Shaping a minibinder against a plant annexin

This site on an annexin from Pentapetalae posed a mixed chemical problem. Its helices presented leucines and valines, which are favorably buried away from water, beside charged side chains and exposed loop backbone, which need water or a polar partner. The starting binder, 66 residues long, laid two helices across both kinds of surface. All structures and binding effects described here were computed rather than measured.

Target sequence: MCLLQLLVSLVSSYRYEGEEVNMTLAKQEAKLIHEKIKDKHYNDEDFIRILSTRSKAQINATFNRYQDNHGEEILKSLEEGDEDDKFLGLLRSTIQCLTRPELYFVDVLRSAINKTGTDEGALTRIVTTRAEIDLKVIGQEYQRRNSIPLEKAITKDTRGDYEKMLIALLGEDDA

Starting binder sequence: ESEREKIRRQYLESIAFIEGIAEIFMKRVDDDEKEEAERIIEIAFPKRVERYRRRMEEAEEEERNN

Modelled complex:
């Protein structure tokens, strides 16, 4: 698939939202994914269809089976590739977004807060969209990686009613 | 977790995923592909909003019938 076809597949497909897991499918797809990575087919249509259409629970089961069968996590298998391969980097980041979204958002927040003038768009977007999902986990990982609580990083770089809004949203995920 | 809360969570997760994918792809598309990539991303959000509205309406109807 070319780059724009991959984009269409990833953002236009509707993900199955059920919580049930098919372990026979997980075994089959873990094997398929391993073969595609081994052959360096990072833009494979079946691989991308799996990533764009399976539920998160099903994808997690598939990646757990991958690790059981091959002795390493799928993201580890993707670390040692040609960094100039545009499909490898894209695939690795996509899988990171799917499996460890908190790590991805921590990186975005670190960049947003540490810029001169604070990237308020990114900061607002992440805090408001993740407040009811995993903002607590994002905050814990932010502190672990950056040695400062996310709340304090926000307070240091923001002021007034905007600061109060963001801090209130951080507290809502505790409820 | 109520059915409405589940639908909202799934919607917000889908939006965050599309935002993540958009950021990843805009770093990698060639200059002559950027406008088309932006269009593809922009039309994805209204489709998610409409799916969310349909799912919430269906959940509300089920609550009235129970």
């Amino acid at each position: 698939m070319c780059l724009l076809q991959l984009l269409v597949s990833l953002v236009s497909s509707y993900r199955y939202e059920g919580e049930e897991v098919n372990m026979t499918l997980a075994k089959q797809e873990a094997k398929l994914i391993h073969e595609k990575i081994k052959d360096k087919h990072y833009n494979d249509e079946d691989f991308i269809r799996i990533l764009s259409t399976r539920s998160k629970a099903q994808i997690n089961a598939t990646f757990n089976r991958y690790q059981d069968n091959h002795g390493e996590e799928i993201l580890k298998s993707l670390e040692e590739g040609d960094e100039d391969d545009k499909f490898l980097g894209l695939l690795r980041s996509t899988i990171q977004c799917l499996t460890r979204p908190e790590l991805y958002f921590v990186d975005v927040l670190r960049s947003a807060i540490n810029k001169t003038g604070t990237d308020e768009g990114a900061l607002t977007r992440i805090v408001t969209t993740r407040a009811e999902i995993d903002l607590k986990v994002i905050g814990q990982e932010y502190q672990r990686r950056n040695s400062i609580p996310l709340e304090k990083a926000i307070t240091k770089d923001t002021r007034g009613d905007y600061e109060k809004m963001l801090i209130a949203l951080l507290g809502e995920d505790d409820a | 977790e109520s059915e409405r809360e589940k639908i909202r969570r799934q919607y917000l997760e889908s939006i965050a995923f599309i935002e993540g994918i958009a950021e990843i792809f805009m770093k990698r598309v060639d200059d002559d592909e950027k406008e088309e990539a932006e269009r593809i991303i922009e039309i994805a959000f209204p489709k998610r909003v409409e799916r969310y509205r349909r799912r919430m309406e269906e959940a509300e109807e089920e609550e009235r019938n129970n």

The first design introduced Q10N, G20M and A44G, and the target was predicted to find it a tighter partner than the starting binder. On the binder's first helix, G20 had only grazed target C97 and Y104, whereas methionine settled against both and reached target P101. Binder N10 lost glutamine's hydrogen bond to the backbone of target E17, and G44 loosened contact with target V11. Filling empty space at position 20 was the likeliest benefit, although it was not tested alone. All three replacements were carried forward as the running best.

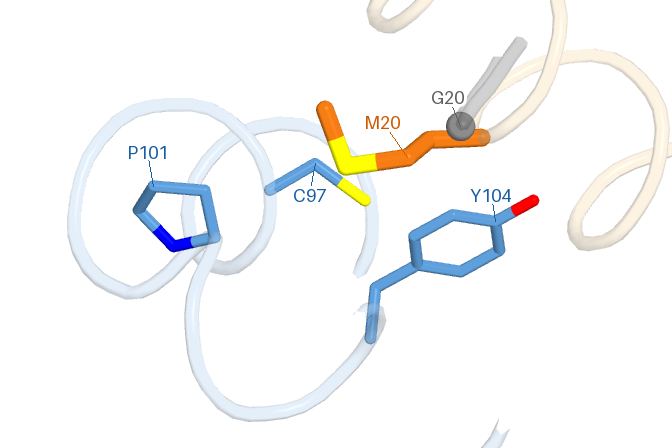
G20M beside target C97, P101 and Y104, with the old side chain gray, the new one orange and target residues blue. Throughout, dashed lines are the polar contacts of just the one model drawn; the text goes by what most predictions agree on, which may be fewer bonds.

For S14R, R28T and R51H, the computed call was a loss of binding. Binder R51 had paired with target E17 and hydrogen-bonded to the backbone of target R15, but histidine kept only the contact with target Y14. Binder R14 took over both polar interactions, while bringing its positive charge close to target R15. Binder T28 lacked arginine's hydrogen bond to target S93. Repulsion may have made the relocated salt bridge a poor exchange, and the running best stood.

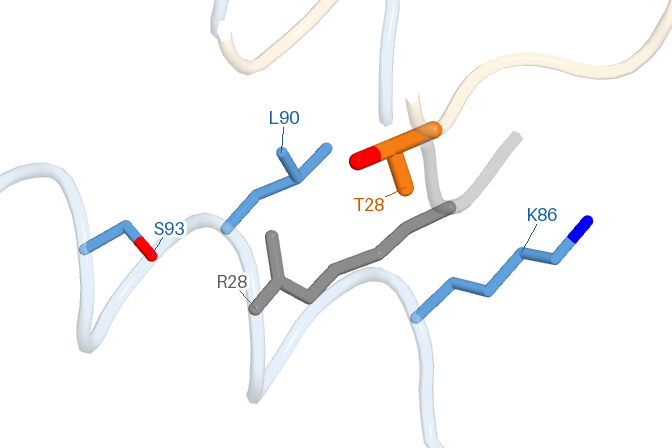
R28T with target K86, L90 and S93.

What S14R, A16E and R51H did to predicted binding was weaken it greatly. Binder E16 gained a salt bridge to target R130, and binder R14 bonded to the backbone of target Y16. However, H51 offered target E17 only a hydrogen bond in place of a salt bridge, and binder M20 slipped off target P101. A new ion pair must repay the cost of shedding water, which this one may not have done. Nothing was kept.

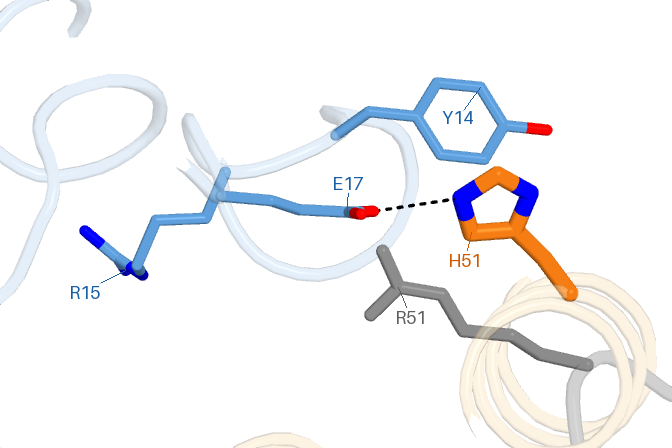
R51H with target Y14, R15 and E17.

With L12H, F25V and K47V, the modelled binding outlook was negative. Binder F25 had spread its ring across target L3, L6, L7, L10 and L90, while the smaller valine reached only L7 and L90. Binder V47 lost the hydrogen bonds to target S12 and Y14, and position 12 remained marginal. Reduced hydrophobic burial was a plausible cause, and the design was dropped.

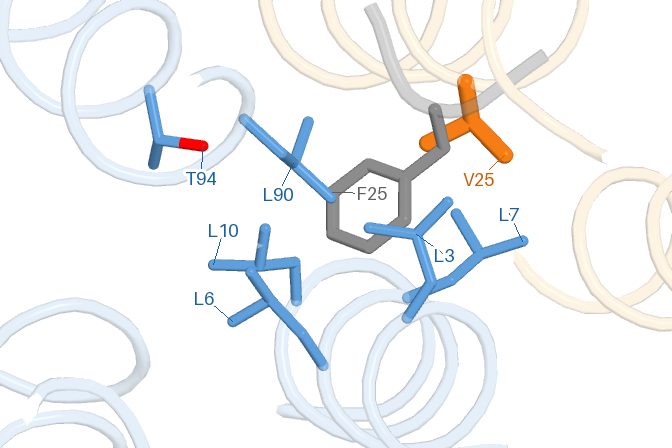
F25V among target L3, L6, L7, L10, L90 and T94.

With M20L, R28H and R51K built into the running best, the target was expected to find it a far looser partner. Branched leucine at binder position 20 touched target F105 instead of P101, suggesting that methionine's flexible, unbranched chain fitted better. Binder H28 lost the hydrogen bond to target S93, and K51 kept the salt bridge to target E17 but not the bond to the target R15 backbone. None was retained.

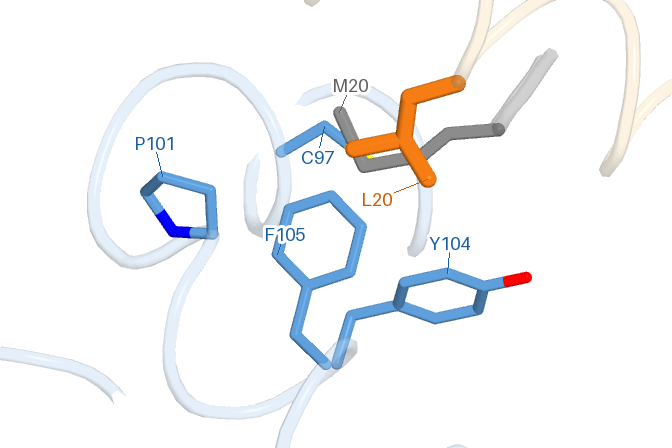
M20L with target C97, P101, Y104 and F105.

The predicted call for E13K, D30F and I41V was a large loss. Binder F30 could still lean on target K86, but could not replace aspartate's salt bridge. Binder K13 and V41 kept their respective partners, target I133 and L7. Removing two acids near basic target residues, and trimming a hydrophobic side chain, could each have contributed. The running best was unchanged.

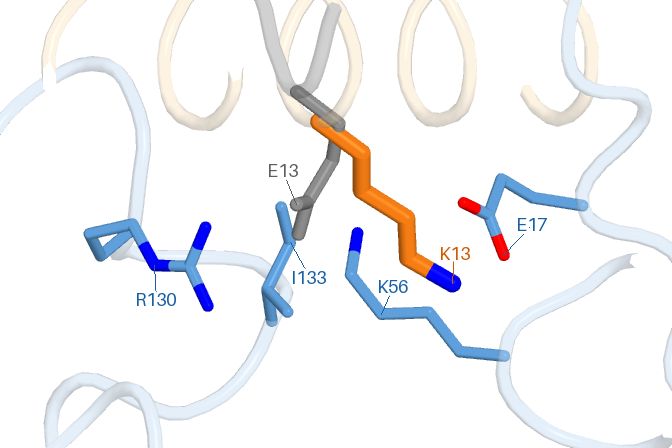
E13K with target E17, K56, R130 and I133.

What E13Y, F25L and E33I did in the prediction was weaken binding severely, leaving no reliable placement for the binder. Previously, binder E13 had touched target I133, F25 had covered the target's leucine cluster, and E33 had bonded to the backbone of target M1. Losing the ring was a reasonable suspect, but no new contacts could be read. The design was discarded.

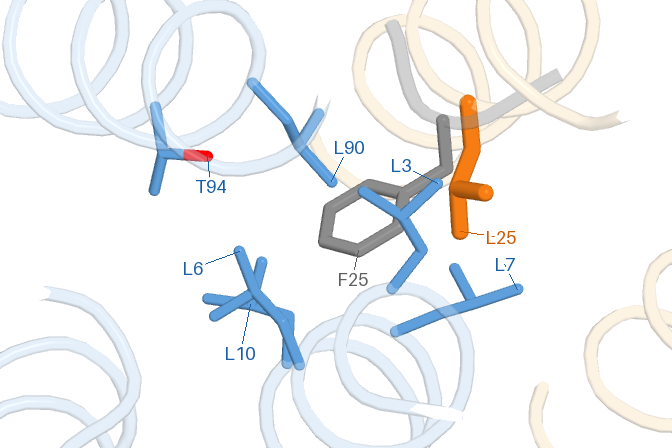
F25L among target L3, L6, L7, L10, L90 and T94.

For N10D, M20L and I41V, the computed outlook was strongly negative. Binder L20 again exchanged target P101 for F105, while V41 still met target L7. Binder D10 drew back from target E17, possibly through repulsion between the acids, and binder R51 lost its salt bridge to that glutamate. Both M20L and I41V had now appeared twice in large predicted losses, though never alone. The running best held.

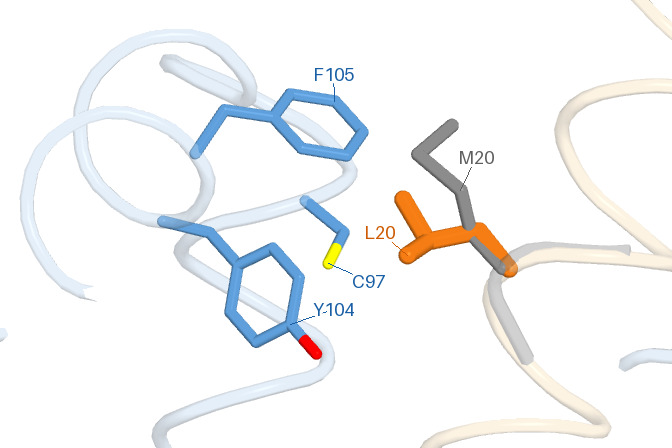
M20L with target C97, Y104 and F105, the old binder overlaid on the new pose.

Given R9I, E13N and E33K, the target was predicted to find the binder an essentially unchanged partner. Binder I9 gave up a salt bridge to target E19, and K33 lost the bond to the target M1 backbone. Binder N13 traded contact with target I133 for a hydrogen bond to target R130. These polar interactions seemed exchangeable, perhaps because water competes for them. The replacements were not adopted.

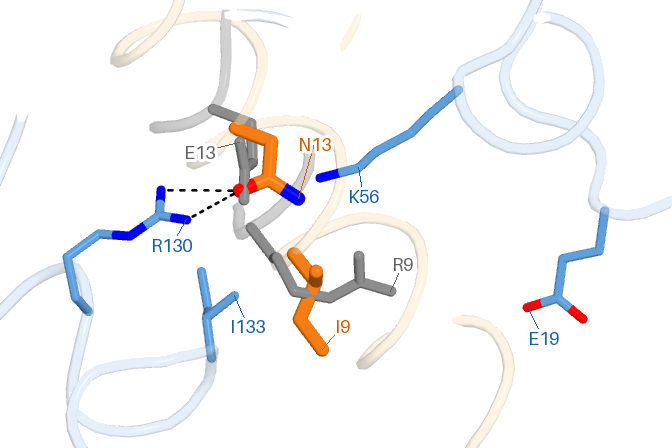
E13N and R9I with target E19, K56, R130 and I133.

The modelled call for E23F, R28P and R55E was a loss. Reversing the charge at binder position 55 removed a salt bridge to target E17. Binder P28 still touched target L90 but made no bond to S93, and proline, lacking an amide hydrogen, may have strained the helix. Binder F23 rested against target Y104 as glutamate had. This design was also set aside.

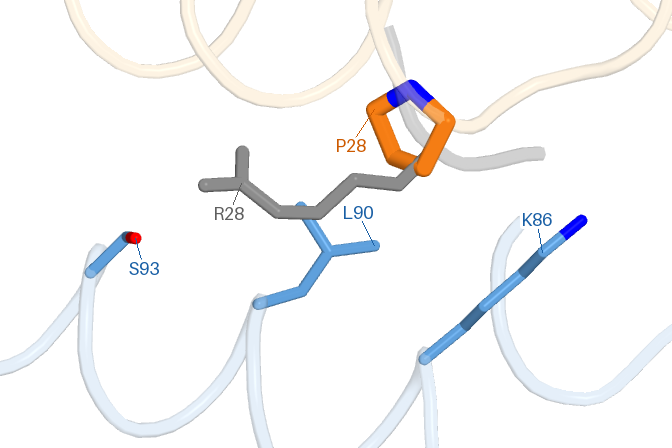
R28P with target K86, L90 and S93.

What E19D, I40F and I41Q did to computed binding was weaken it sharply, and no trustworthy bound arrangement emerged. Binder I40 had nestled among target L4, L7 and V8, with I41 also against L7, whereas binder E19 had only skimmed target Y104 and R125. A bulky ring and a polar amide may have spoiled the snug hydrophobic fit. The running best remained.

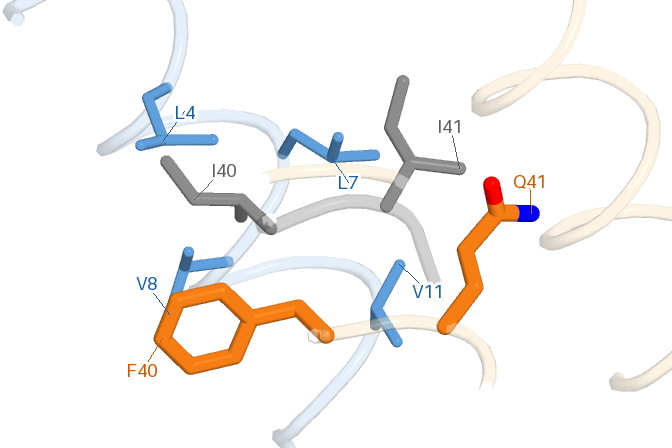
I40F and I41Q with target L4, L7, V8 and V11.

For K6R, I24S and R51H, the predicted outlook was negative. Binder position 6 made no lasting contact either way, and S24 replaced isoleucine's packing against target S93 with a hydrogen bond. Binder H51 again lost arginine's links to target R15 and E17. That recurring loss pointed toward position 51, without clearing the serine. Nothing was carried forward.

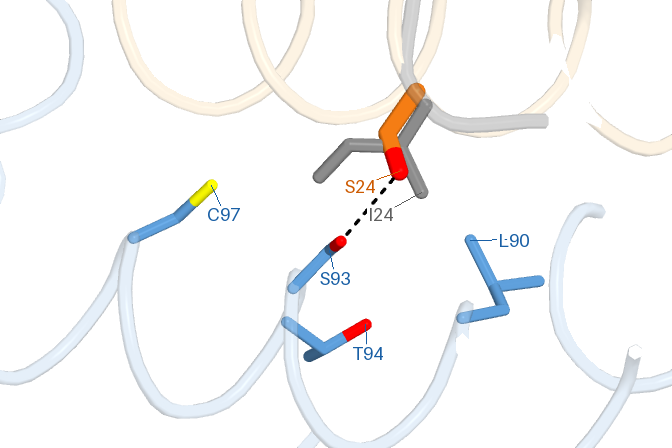
I24S with target L90, S93, T94 and C97.

With F17H, M20T and F25M installed, the target was expected to find the binder a much looser partner. Binder F17 had lain against target L10 and L98, M20 against target C97, P101 and Y104, and F25 across the leucine cluster. Making all three smaller or more polar probably removed much of the hydrophobic burial, although the new complex was too uncertain to show it. The design was rejected.

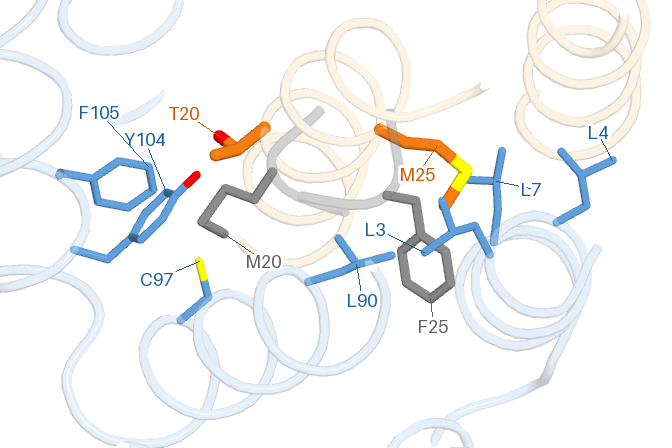
F25M and M20T with target L3, L4, L7, L90, C97, Y104 and F105.

The computed call for E36M, K47F and R48K was no appreciable change. Binder M36 still touched target L4, and F47 stayed against target S12 and Y14 without lysine's hydrogen bonds. Binder K48 left target Y14 but preserved the bonds to the backbone of target V11 and S13, suggesting that another donor could stand in for arginine. The running best was kept.

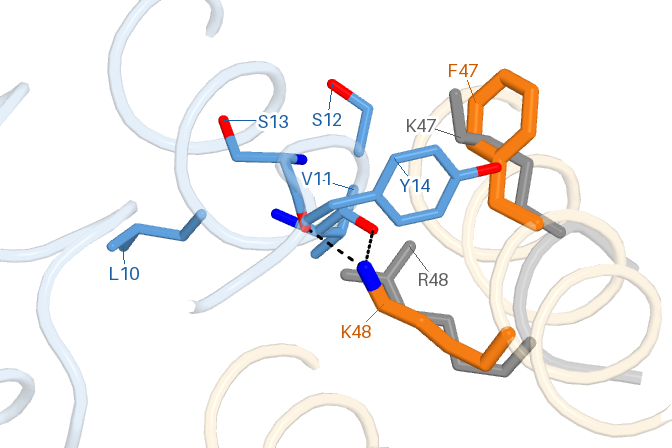
R48K and K47F with target L10, V11, S12, S13 and Y14.

What S14M, P46E and R48H did to predicted binding was strengthen it. Binder H48 preserved arginine's backbone bonds to target V11 and S13 and its contact with Y14. Binder M14 brushed target L10, V11 and S13, where serine had made no lasting contact, and binder I18 and I21 closed onto target V11. Position 46 stayed off the interface, but removing proline may have steadied the second helix. The contacts did not single out a cause. This became the running best.

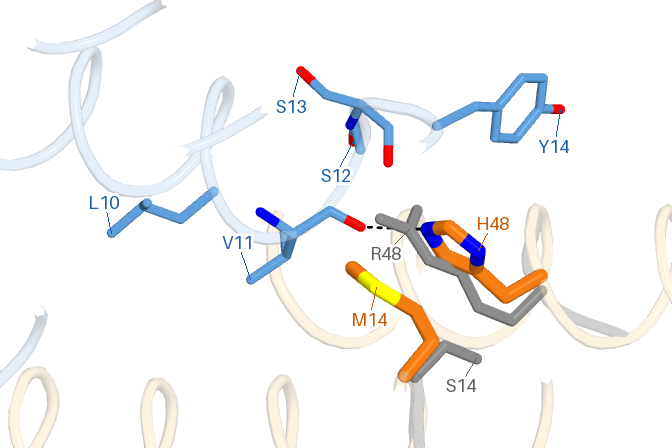
R48H and S14M with target L10, V11, S12, S13 and Y14.

The best design overall therefore carried Q10N, S14M, G20M, A44G, P46E and R48H. Its interface was confidently modelled, and it was predicted to bind better than the starting binder.

Final binder sequence: ESEREKIRRNYLEMIAFIEMIAEIFMKRVDDDEKEEAERIIEIGFEKHVERYRRRMEEAEEEERNN

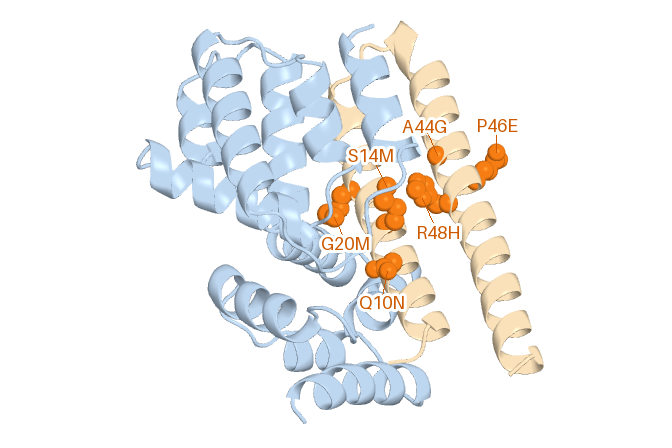
The final complex, with the target pale blue, the binder pale orange and side chains that differ from the start as orange spheres.

Because replacements always came in groups, the lessons for single positions remained inferences. The predictions favored a hydrophobic center, with binder F25 over the target's leucine cluster, F17 against target L10 and L98, M20 reaching target C97, P101 and Y104, and I40 and I41 on target L7. Designs that put smaller, differently shaped or more polar side chains there all fared worse.

Around that center, the predictions favored binder arginines at 51 and 55 facing target E17, an acid at 30 facing target K86, and a hydrogen-bond donor at 48 for the backbone of target V11 and S13. Binder R28 was best left alone, although its bond to target S93 appeared dispensable, while binder positions 9, 13, 33, 36 and 47 tolerated some changes. The predictions argued against placing like charges together, putting proline in a helix, and giving up hydrophobic fit for an extra polar contact.